Target, glycine cleavage system protein H from Mycoplasmatota: MKKIIKYLIIEKMTDKDQYWLRMTPEMQDDIGTVGYIQFKNTDKTELKENDEIMALEASKAVLTLKMPLDAKVVEWNKAVITKPALVSSHKDEENWIMIISDINADVFSKLEDF

Starting design, a 65-residue minibinder: SIQEERREVLEELEDEIEEAEEELEELKEEYGEDADDEVLIYVYRGGRPYVVRVADFGVMVLRPN

Predicted complex (target, then binder):
């Protein structure tokens, strides 16, 4: 189940109370090819809406991305640091930014479908 | 590099970006779902135009064609 939130995709994992956070195709198109990524606030396990999560440099833009909702961070996709182009891959298994949990179920249910 | 120039725009416009973020928050409080999703700042630097998109997802600096 994939939803849209603040120019990002949030996808619920099957049989888990965990979610992938990814860029939308629209965001990917706006920024172009990504050449550098730095995660922000990695020393925190709980992030609030509007906390900075990622700075990236791409062919069309430089982006500072913010947390779209309150959540616990389960895992950062460290592979995108070594290979930034993965964040724009067509393969969902490798294009994610982070895995999150402990989100408000009412907020998630009301999001627009992707 | 162009990426370095875009990053320098972010650093130079910190105050203007913060003001735009506050404006966006006020618009969301006043208009809810009908509020504009972003505030645009246009700036010229070294003879090149840049557009800074300040939005609920964050801040994006790009150069129009």
């Amino acid at each position: 189940m994939k939803k849209i939130i603040k120019y990002l995709i949030i996808e619920k994992m099957t049989d888990k109370d965990q979610y992938w956070l990814r860029m939308t195709p629209e965001m990917q198109d706006d920024i172009g090819t990504v050449g550098y990524i730095q995660f922000k606030n990695t020393d925190k396990t709980e992030l609030k809406e509007n906390d900075e999560i990622m700075a990236l440099e791409a062919s069309k833009a430089v982006l500072t991305l913010k947390m779209p909702l309150d959540a616990k961070v389960v895992e950062w996709n460290k592979a995108v640091i070594t290979k930034p182009a993965l964040v724009s891959s067509h393969k969902d298994e490798e294009n994610w930014i982070m895995i999150i949990s402990d989100i408000n179920a009412d907020v998630f249910s009301k999001l627009e479908d992707f | 590099s162009i990426q370095e120039e875009r990053r320098e725009v972010l650093e130079e416009l910190e105050d203007e970006i913060e003001e735009a973020e506050e404006e966006l928050e006020e618009l969301k409080e006043e208009y809810g779902e009908d509020a504009d999703d972003e505030v645009l700042i246009y700036v010229y630097r070294g003879g090149r135009p840049y557009v800074v998109r300040v939005a609920d997802f964050g801040v994006m600096v790009l150069r129009p064609n």

The site centred on the target strand from A61 to K66. The binder paired its third strand with this segment, laid its helix against target E57 and V62, and set a loop residue among target K6, Y7, M27 and L63. All structures were computed, and each change in binding reflects how a structure prediction model rated the interface, not a measurement. Each variant was made from the best design so far, the incumbent, and compared with it.

## Variant 1: R7→Y and F57→Y

Binder R7, in the helix, formed a salt bridge with target E57, while loop residue F57 lay against target K6, Y7, M27 and L63. With tyrosine at both positions, the variant ranked higher and became the incumbent. Binder Y7 hydrogen-bonded to target E57 and touched V62, and binder Y57 additionally reached target L65. Broader packing probably helped, though neither mutation was tested alone.

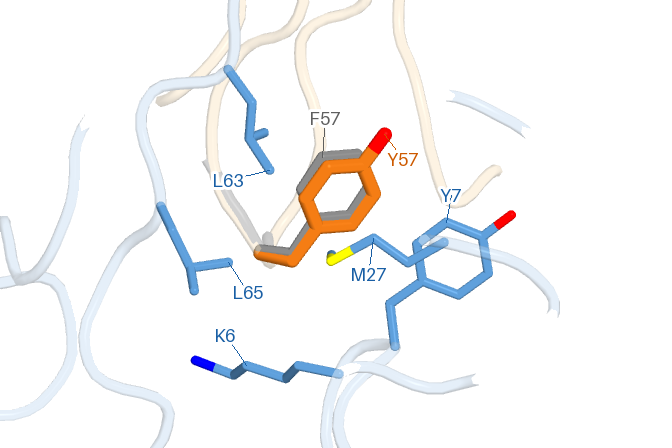
Binder F57→Y, with the old side chain gray, the new one orange, and target K6, Y7, M27, L63 and L65 blue. In every panel, a dashed line is a polar contact in that particular model; the description keeps to bonds found in a majority of the models.

## Variant 2: Y7→M and Y57→W

Binder Y7 touched target E57 and V62, and Y57 occupied the patch around target L63. Predicted affinity was about the same, so the incumbent stayed. Methionine kept only target V62, and tryptophan lost target L65. The contacts did not explain why these losses were tolerated.

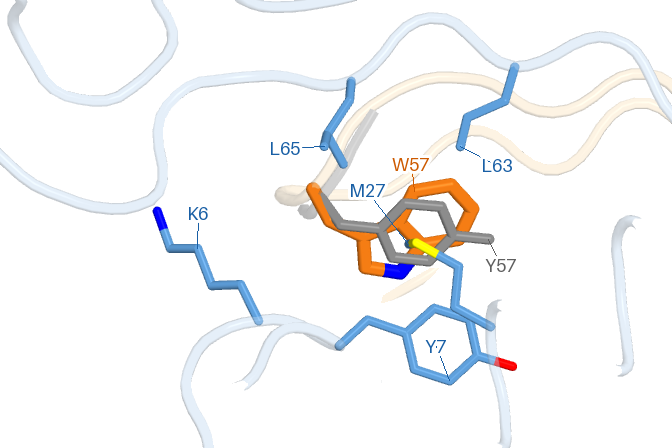
Binder Y57→W among target K6, Y7, M27, L63 and L65.

## Variant 3: Y7→N and V61→E

Binder Y7 lay over target E57 and V62, while V61 shared a backbone hydrogen bond with target V62. This variant ranked far lower and could not be placed reliably on the target. Losing the ring, adding charge to the paired strand, or both may have been responsible.

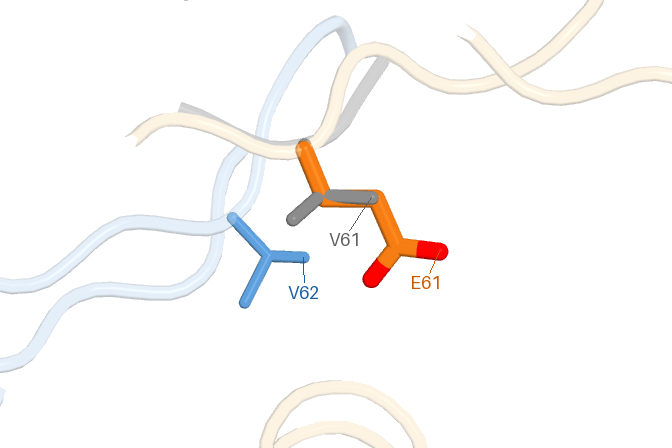
Binder V61→E beside target V62.

## Variant 4: Y57→F and V59→L

Binder Y57 sat in the target's L63 patch, and V59 paired with the backbone of target T64. Predicted binding was far weaker, with no dependable arrangement of the complex. The starting design had accommodated phenylalanine, which cast suspicion on leucine, a poorer strand former than valine, without isolating it.

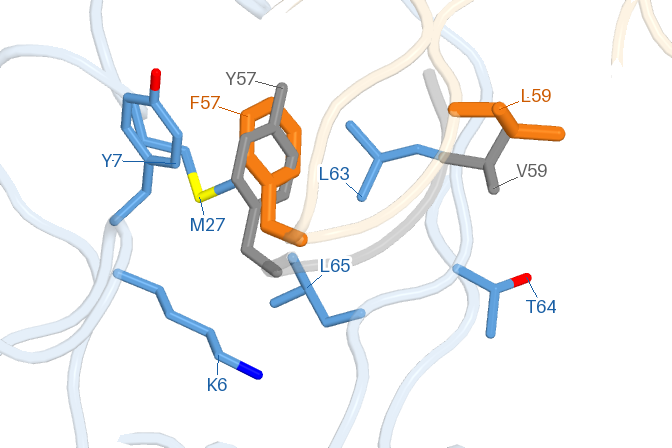
Binder Y57→F and V59→L with target K6, Y7, M27 and L63 to L65.

## Variant 5: E21→Y and R53→N

Binder E21 and R53 formed salt bridges with target K66 and D30, respectively. Replacing both gave a much poorer predicted binder whose position was uncertain. At least one bridge may have mattered, or the mutations may have disturbed the binder's fold.

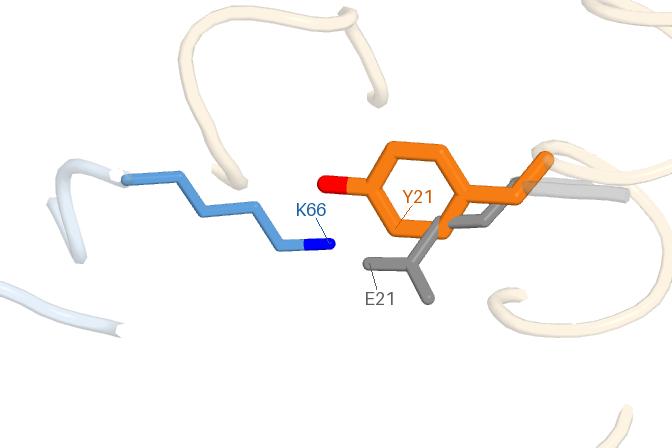
Binder E21→Y near target K66.

## Variant 6: L62→V

Binder L62, in the third strand, rested against target A61. The ranking was essentially unchanged, and leucine was retained. Valine only grazed target K60 and A61, while binder K28 came near the like-charged target K6. Leucine's packing apparently contributed little.

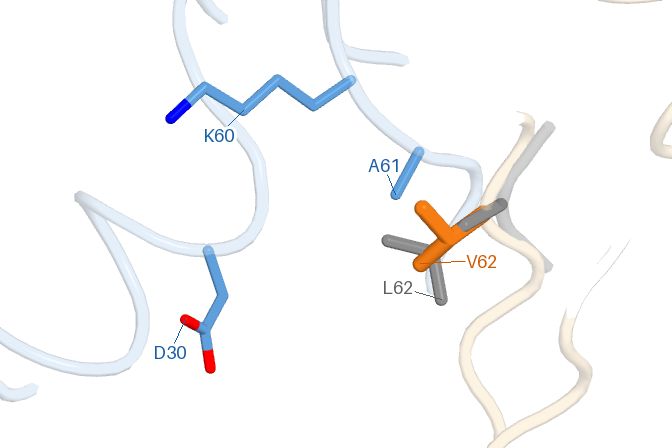
Binder L62→V with target D30, K60 and A61.

## Variant 7: K28→D and M60→D

Binder K28 had no consistent partner, whereas M60 nestled against target D30, I31 and L63. Predicted affinity was far lower, and no reliable binding mode emerged. A carboxylate at position 60 would plausibly suit neither acidic D30 nor its nonpolar neighbours, although K28→D may have contributed.

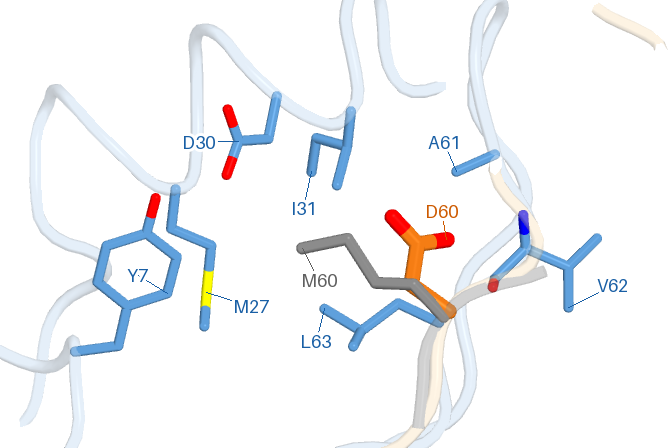
Binder M60→D laid onto the earlier design's pose, with target residues including D30, I31 and L63.

## Variant 8: Y7→W

Binder Y7 hydrogen-bonded to target E57 and contacted both E57 and V62. Tryptophan made a better predicted binder and was carried forward. It kept those interactions and reached target A55 and T64, while binder V61 gained packing against target V62. The larger indole probably covered more of the target's strands while still supplying a hydrogen bond donor.

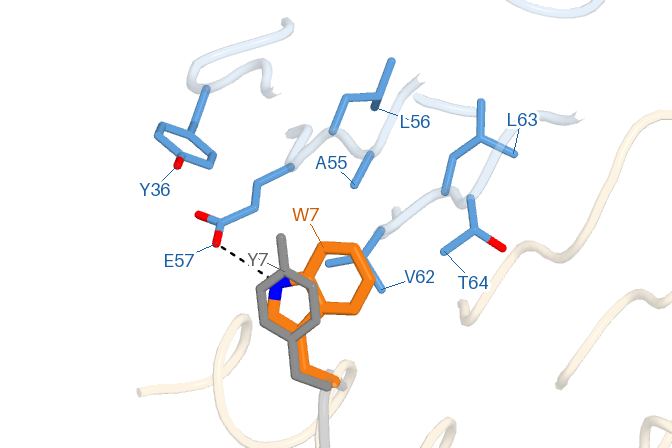
Binder Y7→W with target residues including A55, E57, V62 and T64.

## Variant 9: L62→R

Binder L62 contacted target A61. The arginine variant ranked lower. It kept that contact and formed a salt bridge with target D30, but binder Y57 lost target M27. The new bridge may have come at the expense of more useful packing.

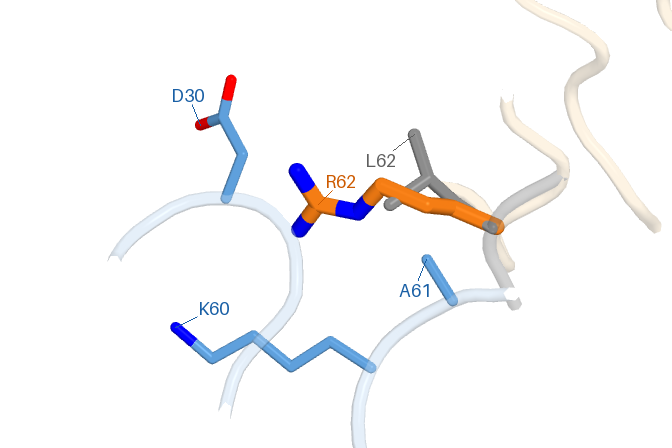
Binder L62→R beside target D30, K60 and A61.

## Variant 10: R6→L and L10→R

Binder R6 hydrogen-bonded to the backbone of target A58, S59 and K60 and lay along K60, A61 and V62. Binder L10 only brushed target T64. Predicted binding was far stronger, and both mutations entered the incumbent.

Binder L6 kept the nonpolar contacts with target A61 and V62, and R10 hydrogen-bonded to target T64. Elsewhere, binder Q3 reached target V62, M60 reached target A61, and R63 bonded to the backbone of target S59, although L62 lost its packing with target A61. The exchange probably matched the helix better to the surface, placing leucine by nonpolar groups and arginine by a hydroxyl. The credit belonged to the pair.

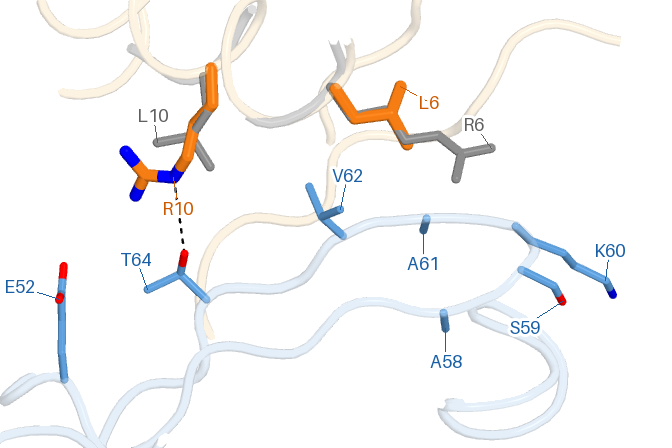
Binder R6→L and L10→R with target E52, A58 to V62, and T64.

## Variant 11: Q3→E and L62→T

Binder Q3 touched target E57 and V62 and bonded to the A58 backbone, while binder L62 made only glancing contacts. Predicted affinity was lower. Glutamate kept only target E57, threonine touched target A61, and binder R63 lost target S59 and K60. Replacing a hydrogen bond donor with an acid beside E57 was a plausible cause.

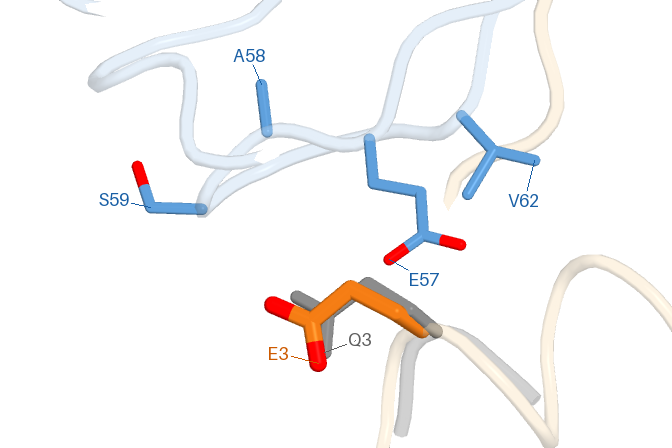
Binder Q3→E near target E57, A58, S59 and V62.

## Variant 12: W7→V

Binder W7 covered target A55, E57 and V62 and hydrogen-bonded to E57. With valine, the design ranked lower. Only the E57 packing survived at this position, and binder Q3, R10 and R63 also lost interactions. The large ring therefore seemed to help seat other parts of the interface.

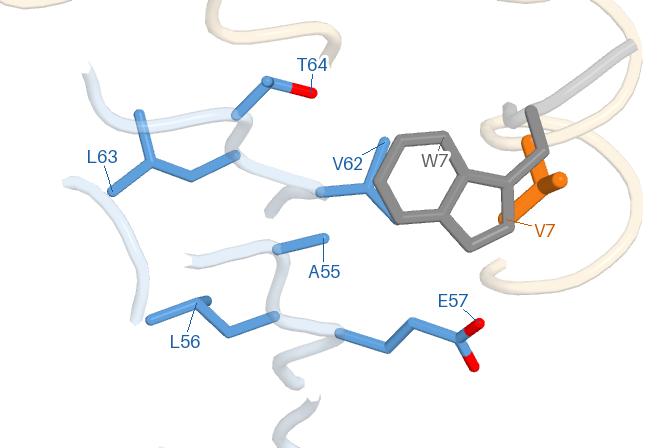
Binder W7→V with target residues including A55, E57 and V62.

## Variant 13: Q3→F and V61→W

Binder Q3 and V61 both touched target V62, and Q3 also engaged target E57 and A58. The result was a far poorer predicted binder. Phenylalanine lost the A58 hydrogen bond, and W61 kept only its backbone pairing. Binder L6 and W7 lost some packing, and R10 switched from target T64 to E52. The added bulk may have displaced the helix.

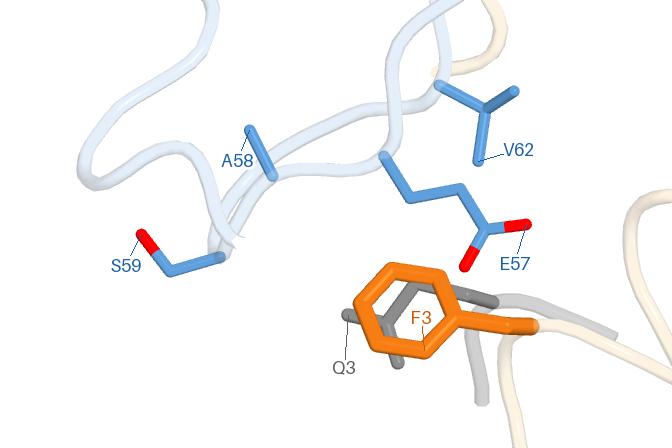
Binder Q3→F beside target E57, A58, S59 and V62.

## Variant 14: E21→K

Binder E21 formed a salt bridge with target K66. Reversing its charge left predicted binding about level, and the incumbent stood. Lysine now sat near another positive charge without evident cost, suggesting that this bridge was dispensable and that its loss alone had not explained variant 5.

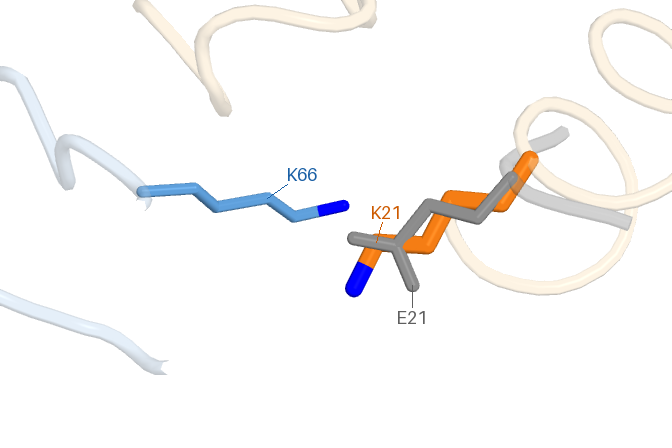
Binder E21→K beside target K66.

## Variant 15: Q3→R and Y57→W

Binder Q3 contacted target E57, A58 and V62, and Y57 spanned the target's L63 patch. This combination ranked lower. Arginine gained a salt bridge with target E57 but lost A58 and V62, while tryptophan again missed target L65. Since variant 2 had tolerated W57, arginine was the likelier cause, though the backgrounds differed.

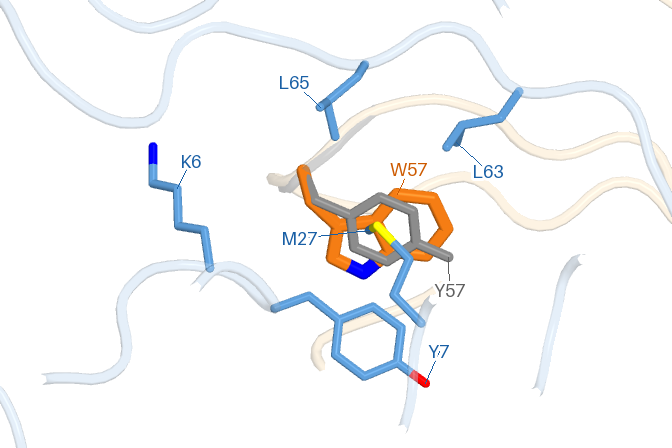
Binder Y57→W with target K6, Y7, M27, L63 and L65.

## Variant 16: V59→Y and L62→I

Binder V59 paired with the backbone of target T64, and L62 skimmed target D30, K60 and A61. Predicted affinity was much lower. Isoleucine remained peripheral, while tyrosine added packing and a hydrogen bond to T64. Binder R10 lost its own T64 bond, and M60 and R63 also lost contacts, so tyrosine may have crowded out a better arrangement.

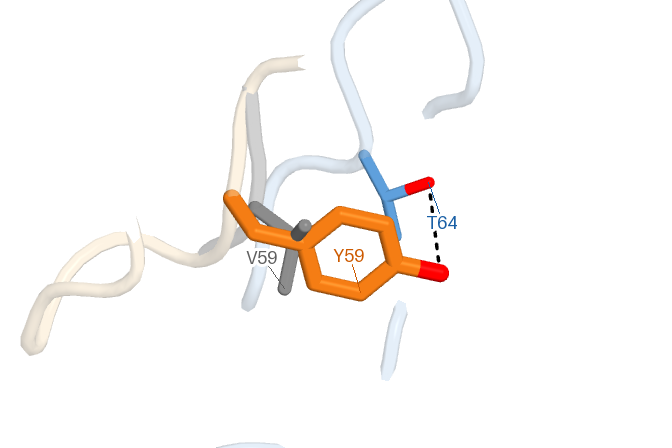
Binder V59→Y next to target T64.

## Variant 17: Y57→M

Binder Y57 contacted target K6, Y7, M27, L63 and L65 and shared a backbone hydrogen bond with K66. Methionine made predicted binding far weaker. It kept all those partners, although binder M60 lost target D30. The contacts hardly explained so large a drop, but a rigid ring may have filled the patch better than a flexible chain.

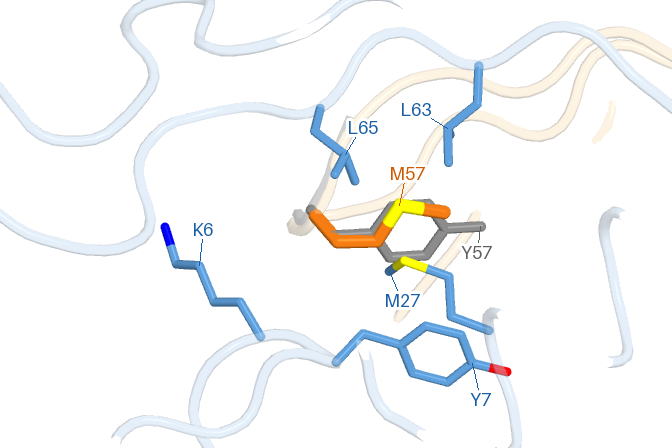
Binder Y57→M among target K6, Y7, M27, L63 and L65.

## Variant 18: R10→L and Y57→Q

Binder R10 bonded to target T64, and Y57 filled the target's L63 patch. The variant ranked far lower. Leucine found no lasting partner, glutamine lost target K6, L63 and L65, and binder R63 lost its hydrogen bonds. Either mutation could have hurt, but the result again fitted an aromatic preference at position 57.

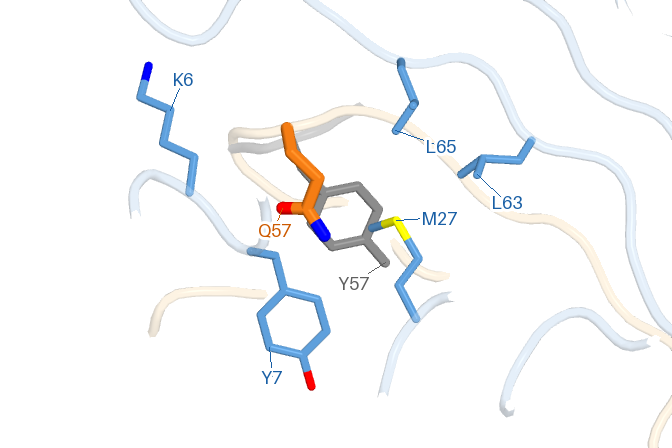
Binder Y57→Q with target K6, Y7, M27, L63 and L65.

## Variant 19: R53→I and V61→M

Binder R53 formed a salt bridge with target D30, and V61 both paired with and leaned against target V62. Predicted binding was much weaker. Isoleucine made no steady contact, methionine kept only the backbone bond, and binder Q3, L6 and R10 lost interactions. As in variant 13, a larger residue at 61 may have unsettled the helix, though the missing bridge could also have mattered.

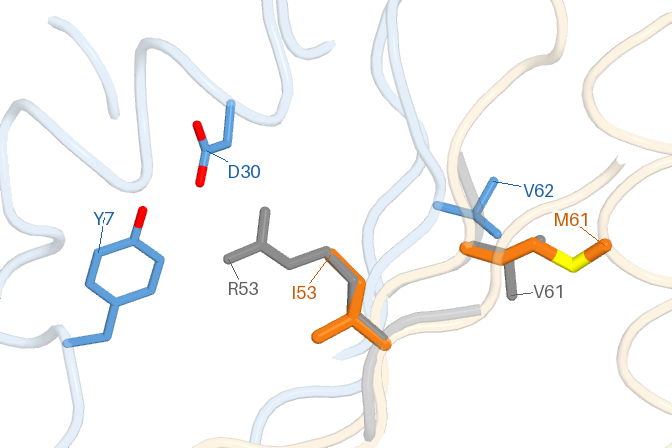
Binder V61→M and R53→I with target Y7, D30 and V62.

## The final design

Variant 10 was the best overall. It carried R6→L, R7→W, L10→R and F57→Y relative to the starting design and ranked far higher, with a confidently predicted interface.

Final sequence: SIQEELWEVREELEDEIEEAEEELEELKEEYGEDADDEVLIYVYRGGRPYVVRVADYGVMVLRPN

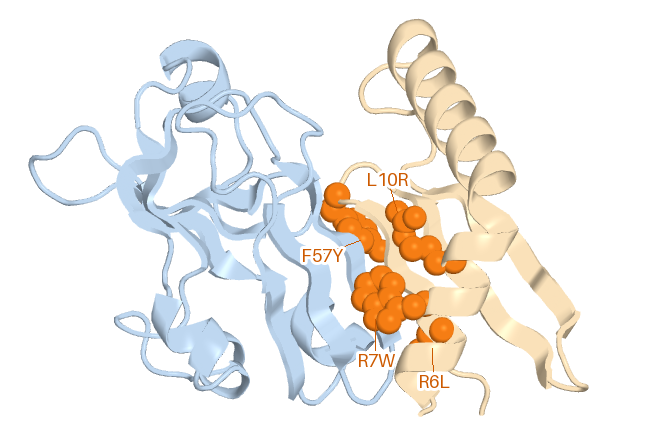
The final complex, with the target pale blue, the binder pale orange, and side chains that differ from the start as orange spheres.

The predictions favored a binder strand paired with the backbone of target V62 and T64, flanked by two aromatic anchors. Binder position 7 did best with tryptophan across target A55, E57 and V62, and position 57 with a ring such as tyrosine in the target's L63 patch. Binder L6 and R10 were favored together, facing the target's nonpolar A61 and V62 and its polar T64, respectively. Evidence from paired mutations also supported keeping the binder's neutral donor Q3, compact valines at 59 and 61, nonpolar M60, and R53 opposite target D30.

The predictions disfavored small or non-aromatic replacements for the anchors in most variants, along with combinations that put bulk at binder positions 59 or 61, acids at 60 or 61, or charge at 3. Salt bridges were an unreliable guide, since variants that added one ranked lower and the bridge from binder E21 appeared expendable. Close packing around the paired strand was the more dependable route to higher predicted affinity.